# An antibody Fv and its variants against a FeoA-like protein

The starting design was an antibody Fv modelled against a ferrous iron transporter FeoA-like domain-containing protein from Erysipelotrichaceae.

Target: MPLIFVKPLENCVITKIRGQDKDLKHLRSLGLIERTPVRVLQSCRRNMIIEIRSSRLALDSRLAKRIEVELTD

Starting design: VH: EVQLVQSGAEVKKPGSSVKVSCKASGYTFTDTYIHWVRQAPGQGLEWIGEIDPDNGETNYNQKFKDRATLTVDKSTSTAYMELSSLRSEDTAVYYCARVPDEDPDLFGFDIWGQGTLVTVSS VL: DIQMTQSPSSVSASVGDRVTITCKASQGIRIILAWYQQKPGKSPKLLIYAGNNLASGVPSRFSDSGSGTDFTLTISSLQPEDFATYFCQQFYSSTFTFGGGTKVEIK

The predicted pose of the binder on its target:
């Protein structure tokens, strides 16, 4: 499922990242890659805050549409 | 204005191949996936596959995986769908469509090509 | 693959009627579903996506409801231009499966 639809405080794992957008390439270099655990901390209309590798990142909703995940618990 | 313009109707014999083109205009071609969908006469919509125009990555419906080939030409902003080993049941209207990237709230196929009728007859 | 089952396959209705169309997913898809309208000889047109988001230019008489597996498209007061075939599509998995369609016909 697209990351944009993951609810706050849910845990998931990245299964696929769609596209090679410049911003996505930068996020890949920060560890936003396949098989990486992600926790959504906050979701707003145009942005979300995610936790990855104990760091917090702001993610544009446009980019969150391109990140496929599976929910975990 | 965003448009997807497809190549004209084709008549093919069983066992041959067809290649349908889909030319994009009015947006940055490499920003979002192109999807292919078909509709047999009087039937529903069937998803064939998708392609990332930036890197050529594809994902196919398992049904078509062995016969469908999706490609792009970035220099002409054109996507292609080739279907091989044609059968009479492949007679359908073939559509290209996009998922928009510029609107973070929009989800689904907002722009469709006009469709290309492919008729497979002996 | 996630299978999408639409019902009914067709419905006969009069102008002004309330029409409901259902779509059932073979597994939970949250609200990650789109609805399309298709008139004969035309490409499909996006109506509604991801819950209550109406596509540009779509009249407010169109609405959807549901979450998980069971979804309903509602036309609150059918108009002459609404006689068409309607499809749902799931975006939850990367198989992007369509429902079989529901034809809305003049009674």
């Amino acid at each position: 499922m697209p990351l944009i639809f993951v609810k706050p405080l849910e845990n998931c794992v990245i299964t696929k990242i769609r596209g090679q957008d410049k911003d996505l390439k930068h996020l890949r270099s920060l560890g936003l890659i396949e098989r990486t655990p992600v926790r959504v901390l906050q979701s707003c209309r145009r942005n979300m805050i995610i936790e990855i590798r104990s760091s917090r990142l702001a993610l544009d909703s446009r980019l969150a549409k391109r990140i496929e995940v599976e929910l975990t618990d | 204005e965003v448009q997807l313009v497809q190549s004209g109707a084709e008549v093919k014999k069983p066992g041959s191949s067809v290649k349908v083109s889909c030319k994009a205009s009015g947006y940055t071609f490499t920003d979002t996936y192109i999807h292919w969908v078909r509709q047999a006469p009087g039937q529903g919509l069937e998803w064939i596959g998708e392609i990332d125009p930036d890197n050529g990555e594809t994902n196919y419906n398992q049904k078509f995986k062995d016969r469908a080939t999706l490609t792009v030409d970035k220099s002409t902003s054109t996507a292609y769908m080739e279907l091989s080993s044609l059968r009479s049941e492949d007679t359908a209207v073939y559509y290209c469509a996009r998922v928009p990237d510029e609107d973070p709230d929009l989800f689904g196929f907002d722009i469709w090509g006009q469709g290309t009728l492919v008729t497979v007859s002996s | 693959d996630i299978q999408m089952t639409q019902s009914p396959s067709s419905v006969s209705a009069s102008v002004g009627d309330r029409v409901t169309i259902t779509c059932k997913a073979s597994q939970g898809i949250r609200i990650i579903l789109a609805w399309y309208q298709q008139k004969p000889g035309k490409s499909p047109k996006l109506l509604i996506y991801a819950g209550n988001n109406l596509a540009s230019g779509v009249p407010s008489r169109f609405s959807d409801s549901g979450s998980g597996t069971d979804f309903t498209l509602t036309i609150s007061s059918l108009q002459p231009e609404d006689f068409a075939t309607y499809f749902c599509q799931q975006f939850y998995s990367s198989t992007f499966t369509f429902g079989g369609g529901t034809k809305v016909e003049i009674k």

Numbering is sequential along each chain, and binder residues are labelled heavy or light. The third heavy-chain loop (CDR-H3) lay against the target helix bearing Ser61, Arg62 and Lys65, while heavy Tyr33 and Glu50 met target Arg18. Light Arg30, Ile32, Ala50 and Tyr92, together with heavy Phe107, covered a hydrophobic patch formed by target Met1, Pro2 and Phe5.

Binding was never measured; all structures and outcomes were computed predictions.

## 1. Heavy Asp54Ser and light Phe91Tyr

Predicted binding after heavy Asp54Ser and light Phe91Tyr was about the same. Neither residue at heavy 54 made a lasting target contact. Light Phe91 had grazed target Pro2, whereas the tyrosine rested on Phe5. Elsewhere, heavy Asn55 left target Gln20 and light Ser94 lost its hydrogen bond to target Glu68, perhaps offsetting the new packing. The start remained the working design.

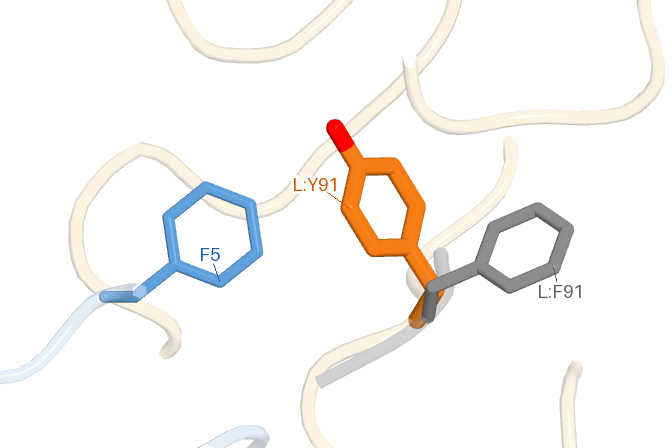
Light Phe91Tyr beside target Phe5, with the old side chain in gray, the new in orange and the target in blue. Each close-up shows one of several predicted models, with close polar atoms joined by dashes; the text follows the consensus of the predictions, so the two can differ.

## 2. Light Arg30Tyr and Phe91Met

Introduced together, light Arg30Tyr and Phe91Met were a large setback for predicted binding. The arginine had packed against target Met1 and Leu71, hydrogen-bonded to the Phe5 backbone and formed a salt bridge with Glu10. The variant could not be placed reliably and was dropped. Tyrosine cannot supply that positive charge, a plausible cause, although the methionine may have contributed.

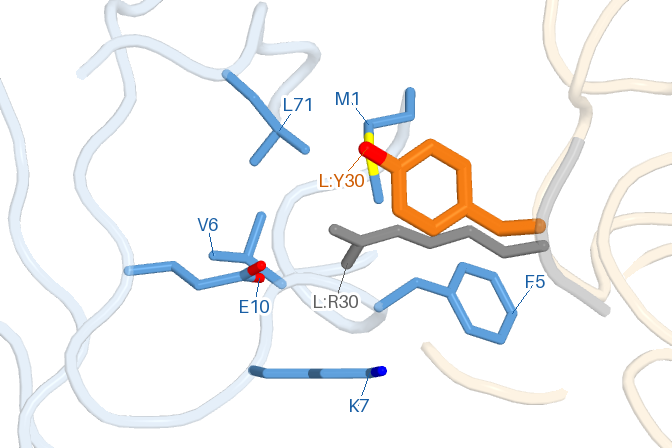
Light Arg30Tyr, overlaid on the earlier pose, near target Met1, Phe5, Glu10 and Leu71.

## 3. Heavy Asp54Ser

With heavy Asp54Ser alone, the modelled hold on the target loosened. The aspartate, in CDR-H2, had no persistent partner on the target, and the variant's placement was uncertain, so the contacts did not explain the decline. The working design was unchanged.

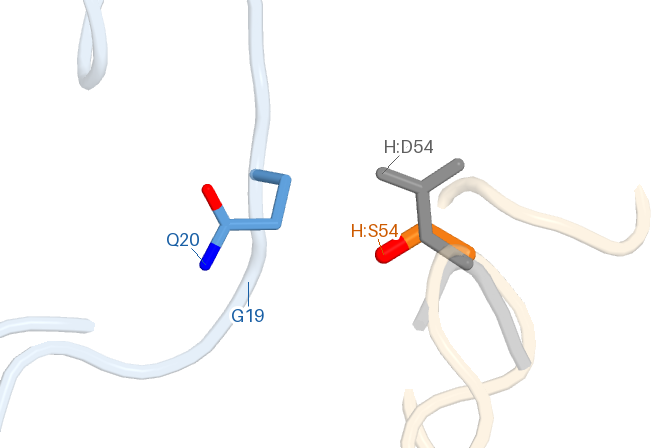
Heavy Asp54Ser, overlaid on the earlier pose, near target Gly19 and Gln20.

## 4. Heavy Phe107Met and light Arg30Met

The pair heavy Phe107Met and light Arg30Met lost by a wide margin in predicted binding. Heavy Phe107 had covered target Pro2 and Phe5, and light Arg30 had paired with target Glu10. No dependable pose emerged. Methionine offers neither a flat ring nor a charge, and either loss could have mattered. Both original residues stayed.

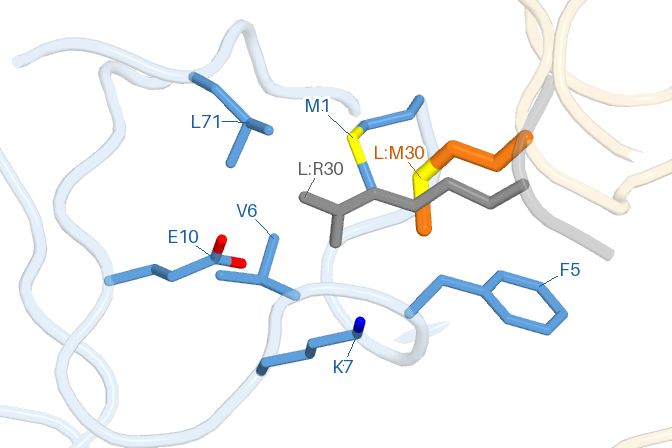
Light Arg30Met with target Met1, Phe5, Glu10 and Leu71.

## 5. Heavy Glu50Trp

With heavy Glu50Trp, the binder was predicted to grip the target far worse. The glutamate had formed a salt bridge with target Arg18, and the variant found no convincing position. A bulky, neutral indole probably suited this basic site poorly, through lost charge pairing, crowding or both. The glutamate was retained.

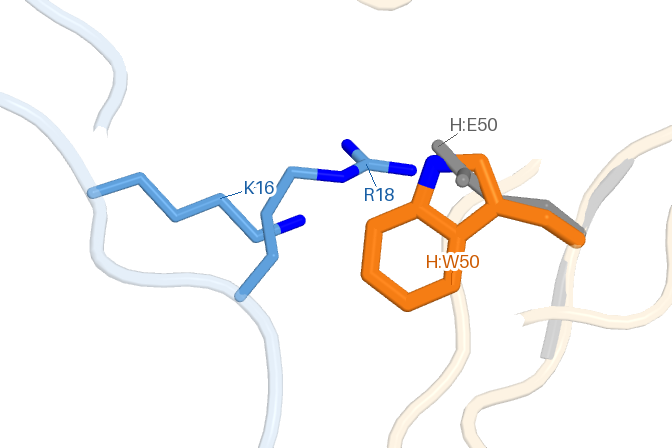
Heavy Glu50Trp, overlaid on the earlier pose, near target Lys16 and Arg18.

## 6. Heavy Pro104Trp and light Ile32Ser

Heavy Pro104Trp with light Ile32Ser came out far behind the working design in the prediction. The proline had rested against target Ser61, and the isoleucine against target Met1, Pro2 and Phe5. The new contacts could not be assigned. Replacing proline may have reshaped CDR-H3, while a small polar serine would cover the hydrophobic patch poorly. Neither was kept.

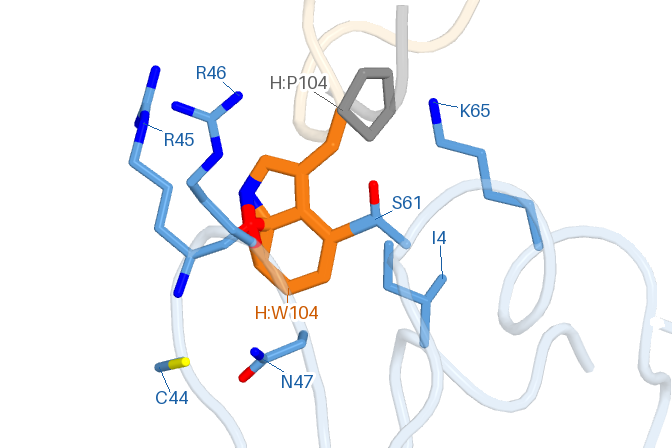
Heavy Pro104Trp among target Ile4, Arg45, Ser61 and Lys65.

## 7. Heavy Asp105Glu and light Ile32Leu

Computed binding after heavy Asp105Glu and light Ile32Leu was weaker. The aspartate had only brushed target Arg45, whereas the isoleucine had sat directly on the hydrophobic patch. The variant's pose was unreliable, and it was set aside. Both substitutions preserved chemical character, suggesting that length or branching mattered at one or both positions.

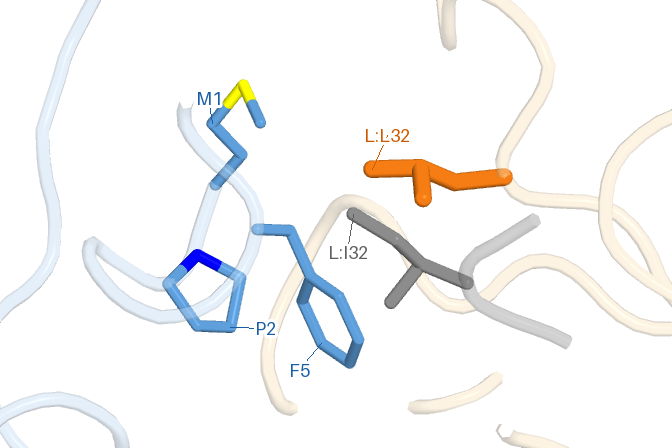
Light Ile32Leu with target Met1, Pro2 and Phe5.

## 8. Heavy Glu50Trp and Leu106Glu, and light Ser94Asn

In combination, heavy Glu50Trp, heavy Leu106Glu and light Ser94Asn were a predicted setback for binding. The original residues had supplied, respectively, the salt bridge to target Arg18, a backbone hydrogen bond to Lys65 and a hydrogen bond to Glu68. With no trustworthy pose, it was unclear why the decline was milder than with heavy Glu50Trp alone. None was adopted.

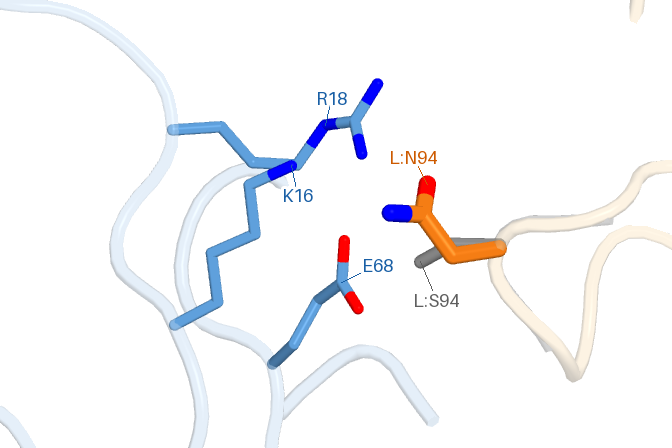
Light Ser94Asn, overlaid on the earlier pose, near target Lys16, Arg18 and Glu68.

## 9. Heavy Pro100Asp and light Phe91Tyr

With heavy Pro100Asp and light Phe91Tyr, the predicted hold was essentially unchanged. Heavy 100 kept its hydrogen bond to target Lys65, a backbone interaction requiring no particular side chain. Light Tyr91 again reached target Phe5, but heavy Asp101 lost its packing and salt bridge with target Arg62. Gain and loss may have cancelled, and the working design stood.

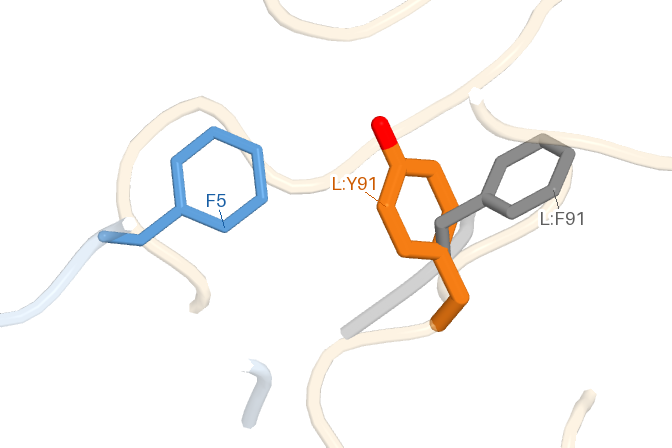
Light Phe91Tyr next to target Phe5.

## 10. Heavy Asp105Tyr

Heavy Asp105Tyr was a winner for predicted binding. Where the aspartate had scarcely reached target Arg45, the tyrosine packed against Ile4 and Arg45 and hydrogen-bonded to the Cys44 backbone. A ring tipped with a hydroxyl can cover nonpolar surface while satisfying a polar group, which apparently outweighed the lost contact between heavy Asn55 and target Gln20. This variant became the working design.

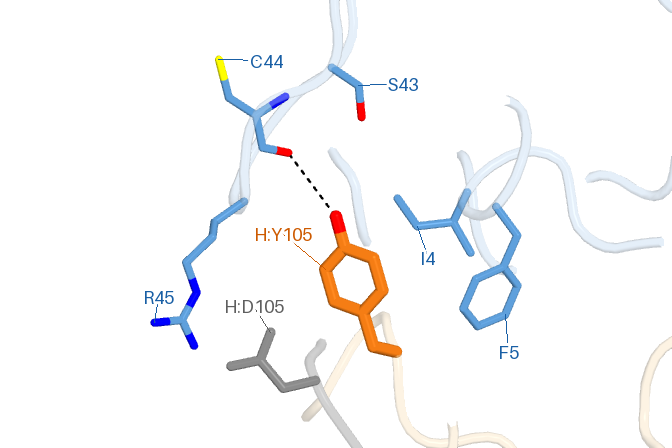
Heavy Asp105Tyr, with the old binder overlaid on the new pose, near target Ile4, Cys44 and Arg45.

## 11. Heavy Asp54Ser and light Tyr92Trp

With heavy Asp54Ser and light Tyr92Trp, the modelled binder gripped the target better. Heavy Asp54 had by now come to lie against target Gln20, which the serine only skimmed. Light Trp92 preserved the tyrosine's packing and main-chain hydrogen bond with target Met1. Its larger ring may have covered the methionine better, especially as the serine alone had been unfavorable earlier, but the tryptophan was never tested separately. Both were carried forward.

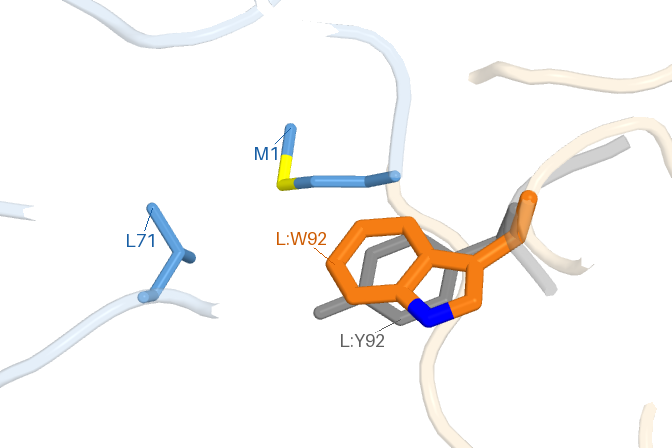
Light Tyr92Trp with target Met1 and Leu71.

## 12. Heavy Asp101Glu and light Arg30His

Heavy Asp101Glu with light Arg30His was predicted to fall far behind the working design. The aspartate had formed salt bridges with target Arg62 and Arg66, and the arginine had engaged target Met1, Phe5 and Glu10. The variant lacked a credible pose and was discarded. Histidine, shorter and mostly neutral, probably could not replace the arginine, though the longer acid may also have fitted poorly.

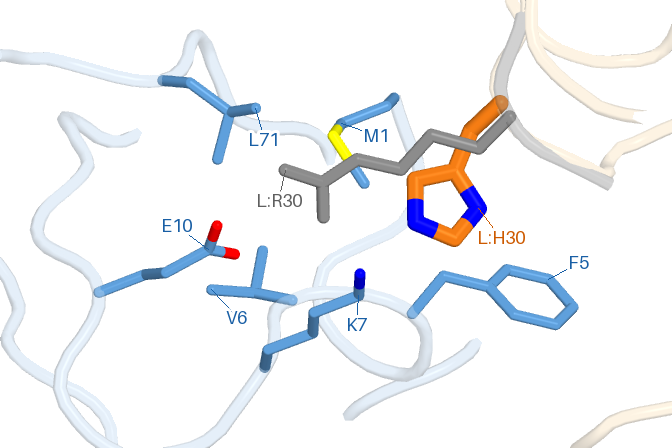
Light Arg30His, overlaid on the earlier pose, near target Met1, Phe5 and Glu10.

## 13. Heavy Tyr33Trp and light Ser94Thr

Binding after heavy Tyr33Trp and light Ser94Thr was predicted to be weaker. The tryptophan still lay against target Arg18, but the threonine lost the serine's hydrogen bond to target Glu68. A new hydrogen bond from heavy Asn59 to target Lys16 apparently did not compensate. Either the added methyl group or the larger ring could have disturbed the fit, and neither was retained.

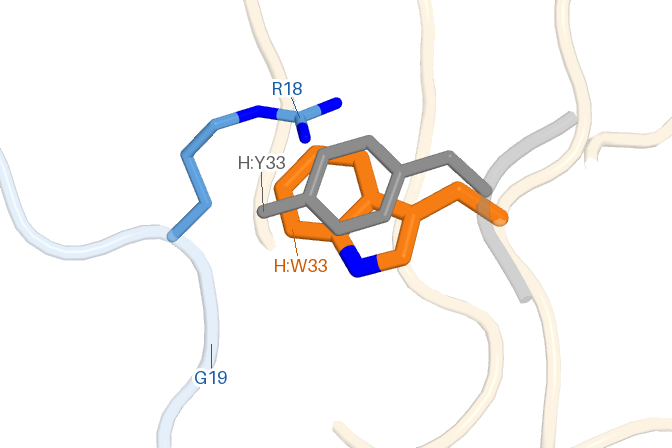
Heavy Tyr33Trp with target Arg18 and Gly19.

## 14. Heavy Asp52Asn and Pro100Gln, and light Phe96Arg

Introduced together, heavy Asp52Asn, heavy Pro100Gln and light Phe96Arg improved predicted binding. Heavy Asn52 turned a marginal contact with target Gly19 into a hydrogen bond to its backbone, plausibly because an amide can donate where a carboxylate cannot. Heavy Gln100 kept the backbone bond to target Lys65, and light Arg96 gave up a faint contact with target Arg18.

Light Ile32 and Phe91 gained packing against target Pro2 and Phe5, respectively, while light Ser94 released target Glu68. No substitution could be credited alone, and all three entered the working design.

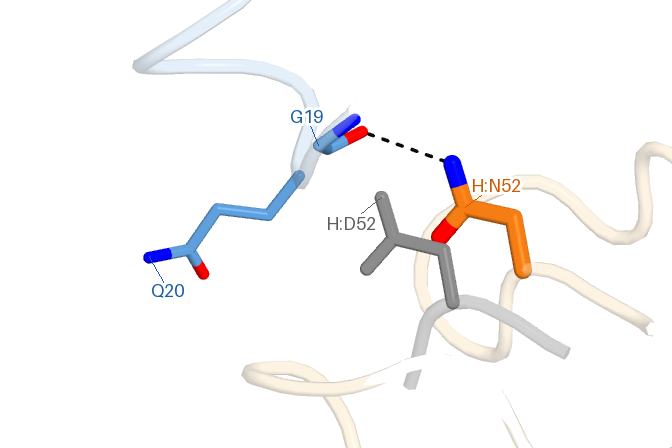
Heavy Asp52Asn with target Gly19 and Gln20.

## 15. Heavy Glu50Tyr and light Ala50Ile

With heavy Glu50Tyr and light Ala50Ile, the computed hold loosened greatly. The tyrosine traded the salt bridge with target Arg18 for a hydrogen bond to Lys16, while the isoleucine, like the alanine, lay against target Phe5. Heavy Pro104 gained contact with target Arg62, and light Ile32 lost target Pro2. The missing charge pair was a likely cause, consistent with variant 5, though added bulk at light 50 could not be excluded. The variant was rejected.

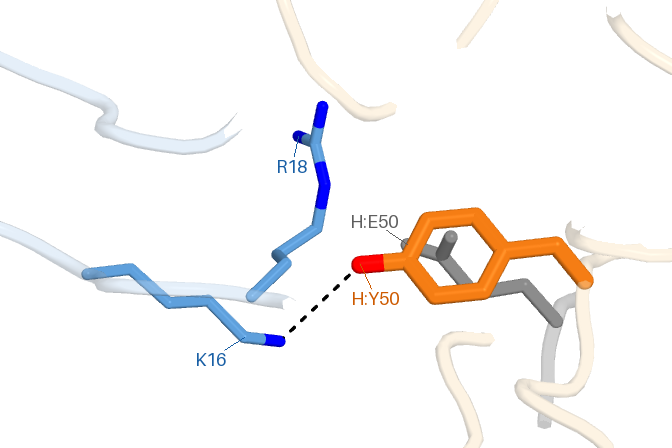
Heavy Glu50Tyr with target Lys16 and Arg18.

## The final design and what the predictions favored

Variant 14 was the best overall, with far better predicted binding than the start and a confidently modelled interface. It carried heavy Asp52Asn, Asp54Ser, Pro100Gln and Asp105Tyr, and light Tyr92Trp and Phe96Arg.

Final design: VH: EVQLVQSGAEVKKPGSSVKVSCKASGYTFTDTYIHWVRQAPGQGLEWIGEINPSNGETNYNQKFKDRATLTVDKSTSTAYMELSSLRSEDTAVYYCARVQDEDPYLFGFDIWGQGTLVTVSS VL: DIQMTQSPSSVSASVGDRVTITCKASQGIRIILAWYQQKPGKSPKLLIYAGNNLASGVPSRFSDSGSGTDFTLTISSLQPEDFATYFCQQFWSSTRTFGGGTKVEIK

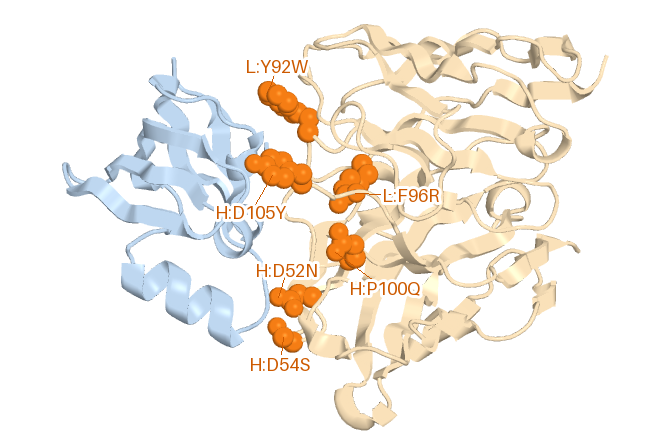
The final complex, with the target in pale blue, the binder in pale orange and side chains differing from the start as orange spheres.

The predictions favored aromatic and aliphatic cover over target Met1, Pro2, Ile4 and Phe5, supplied by heavy Tyr105 and Phe107 and light Ile32, Ala50, Phe91 and Trp92. Tyrosine at heavy 105 was the only gain isolated to a single substitution. Around this patch, they favored complementary charges: heavy Glu50 for target Arg18, heavy Asp101 for target Arg62 and Arg66, and light Arg30 for target Glu10. Heavy Tyr33 and Asn52 offered hydrogen bonds to the target Gly19 backbone. The CDR-H3 backbone held target Lys65, whether heavy 100 was proline, aspartate or glutamine.

The clearest thing to avoid was an aromatic residue in place of heavy Glu50. Every variant replacing light Arg30 or Ile32, or heavy Asp101, Pro104 or Phe107, also fared worse. Those substitutions always came in pairs, so their separate costs remained uncertain, but the predictions favored leaving these residues intact.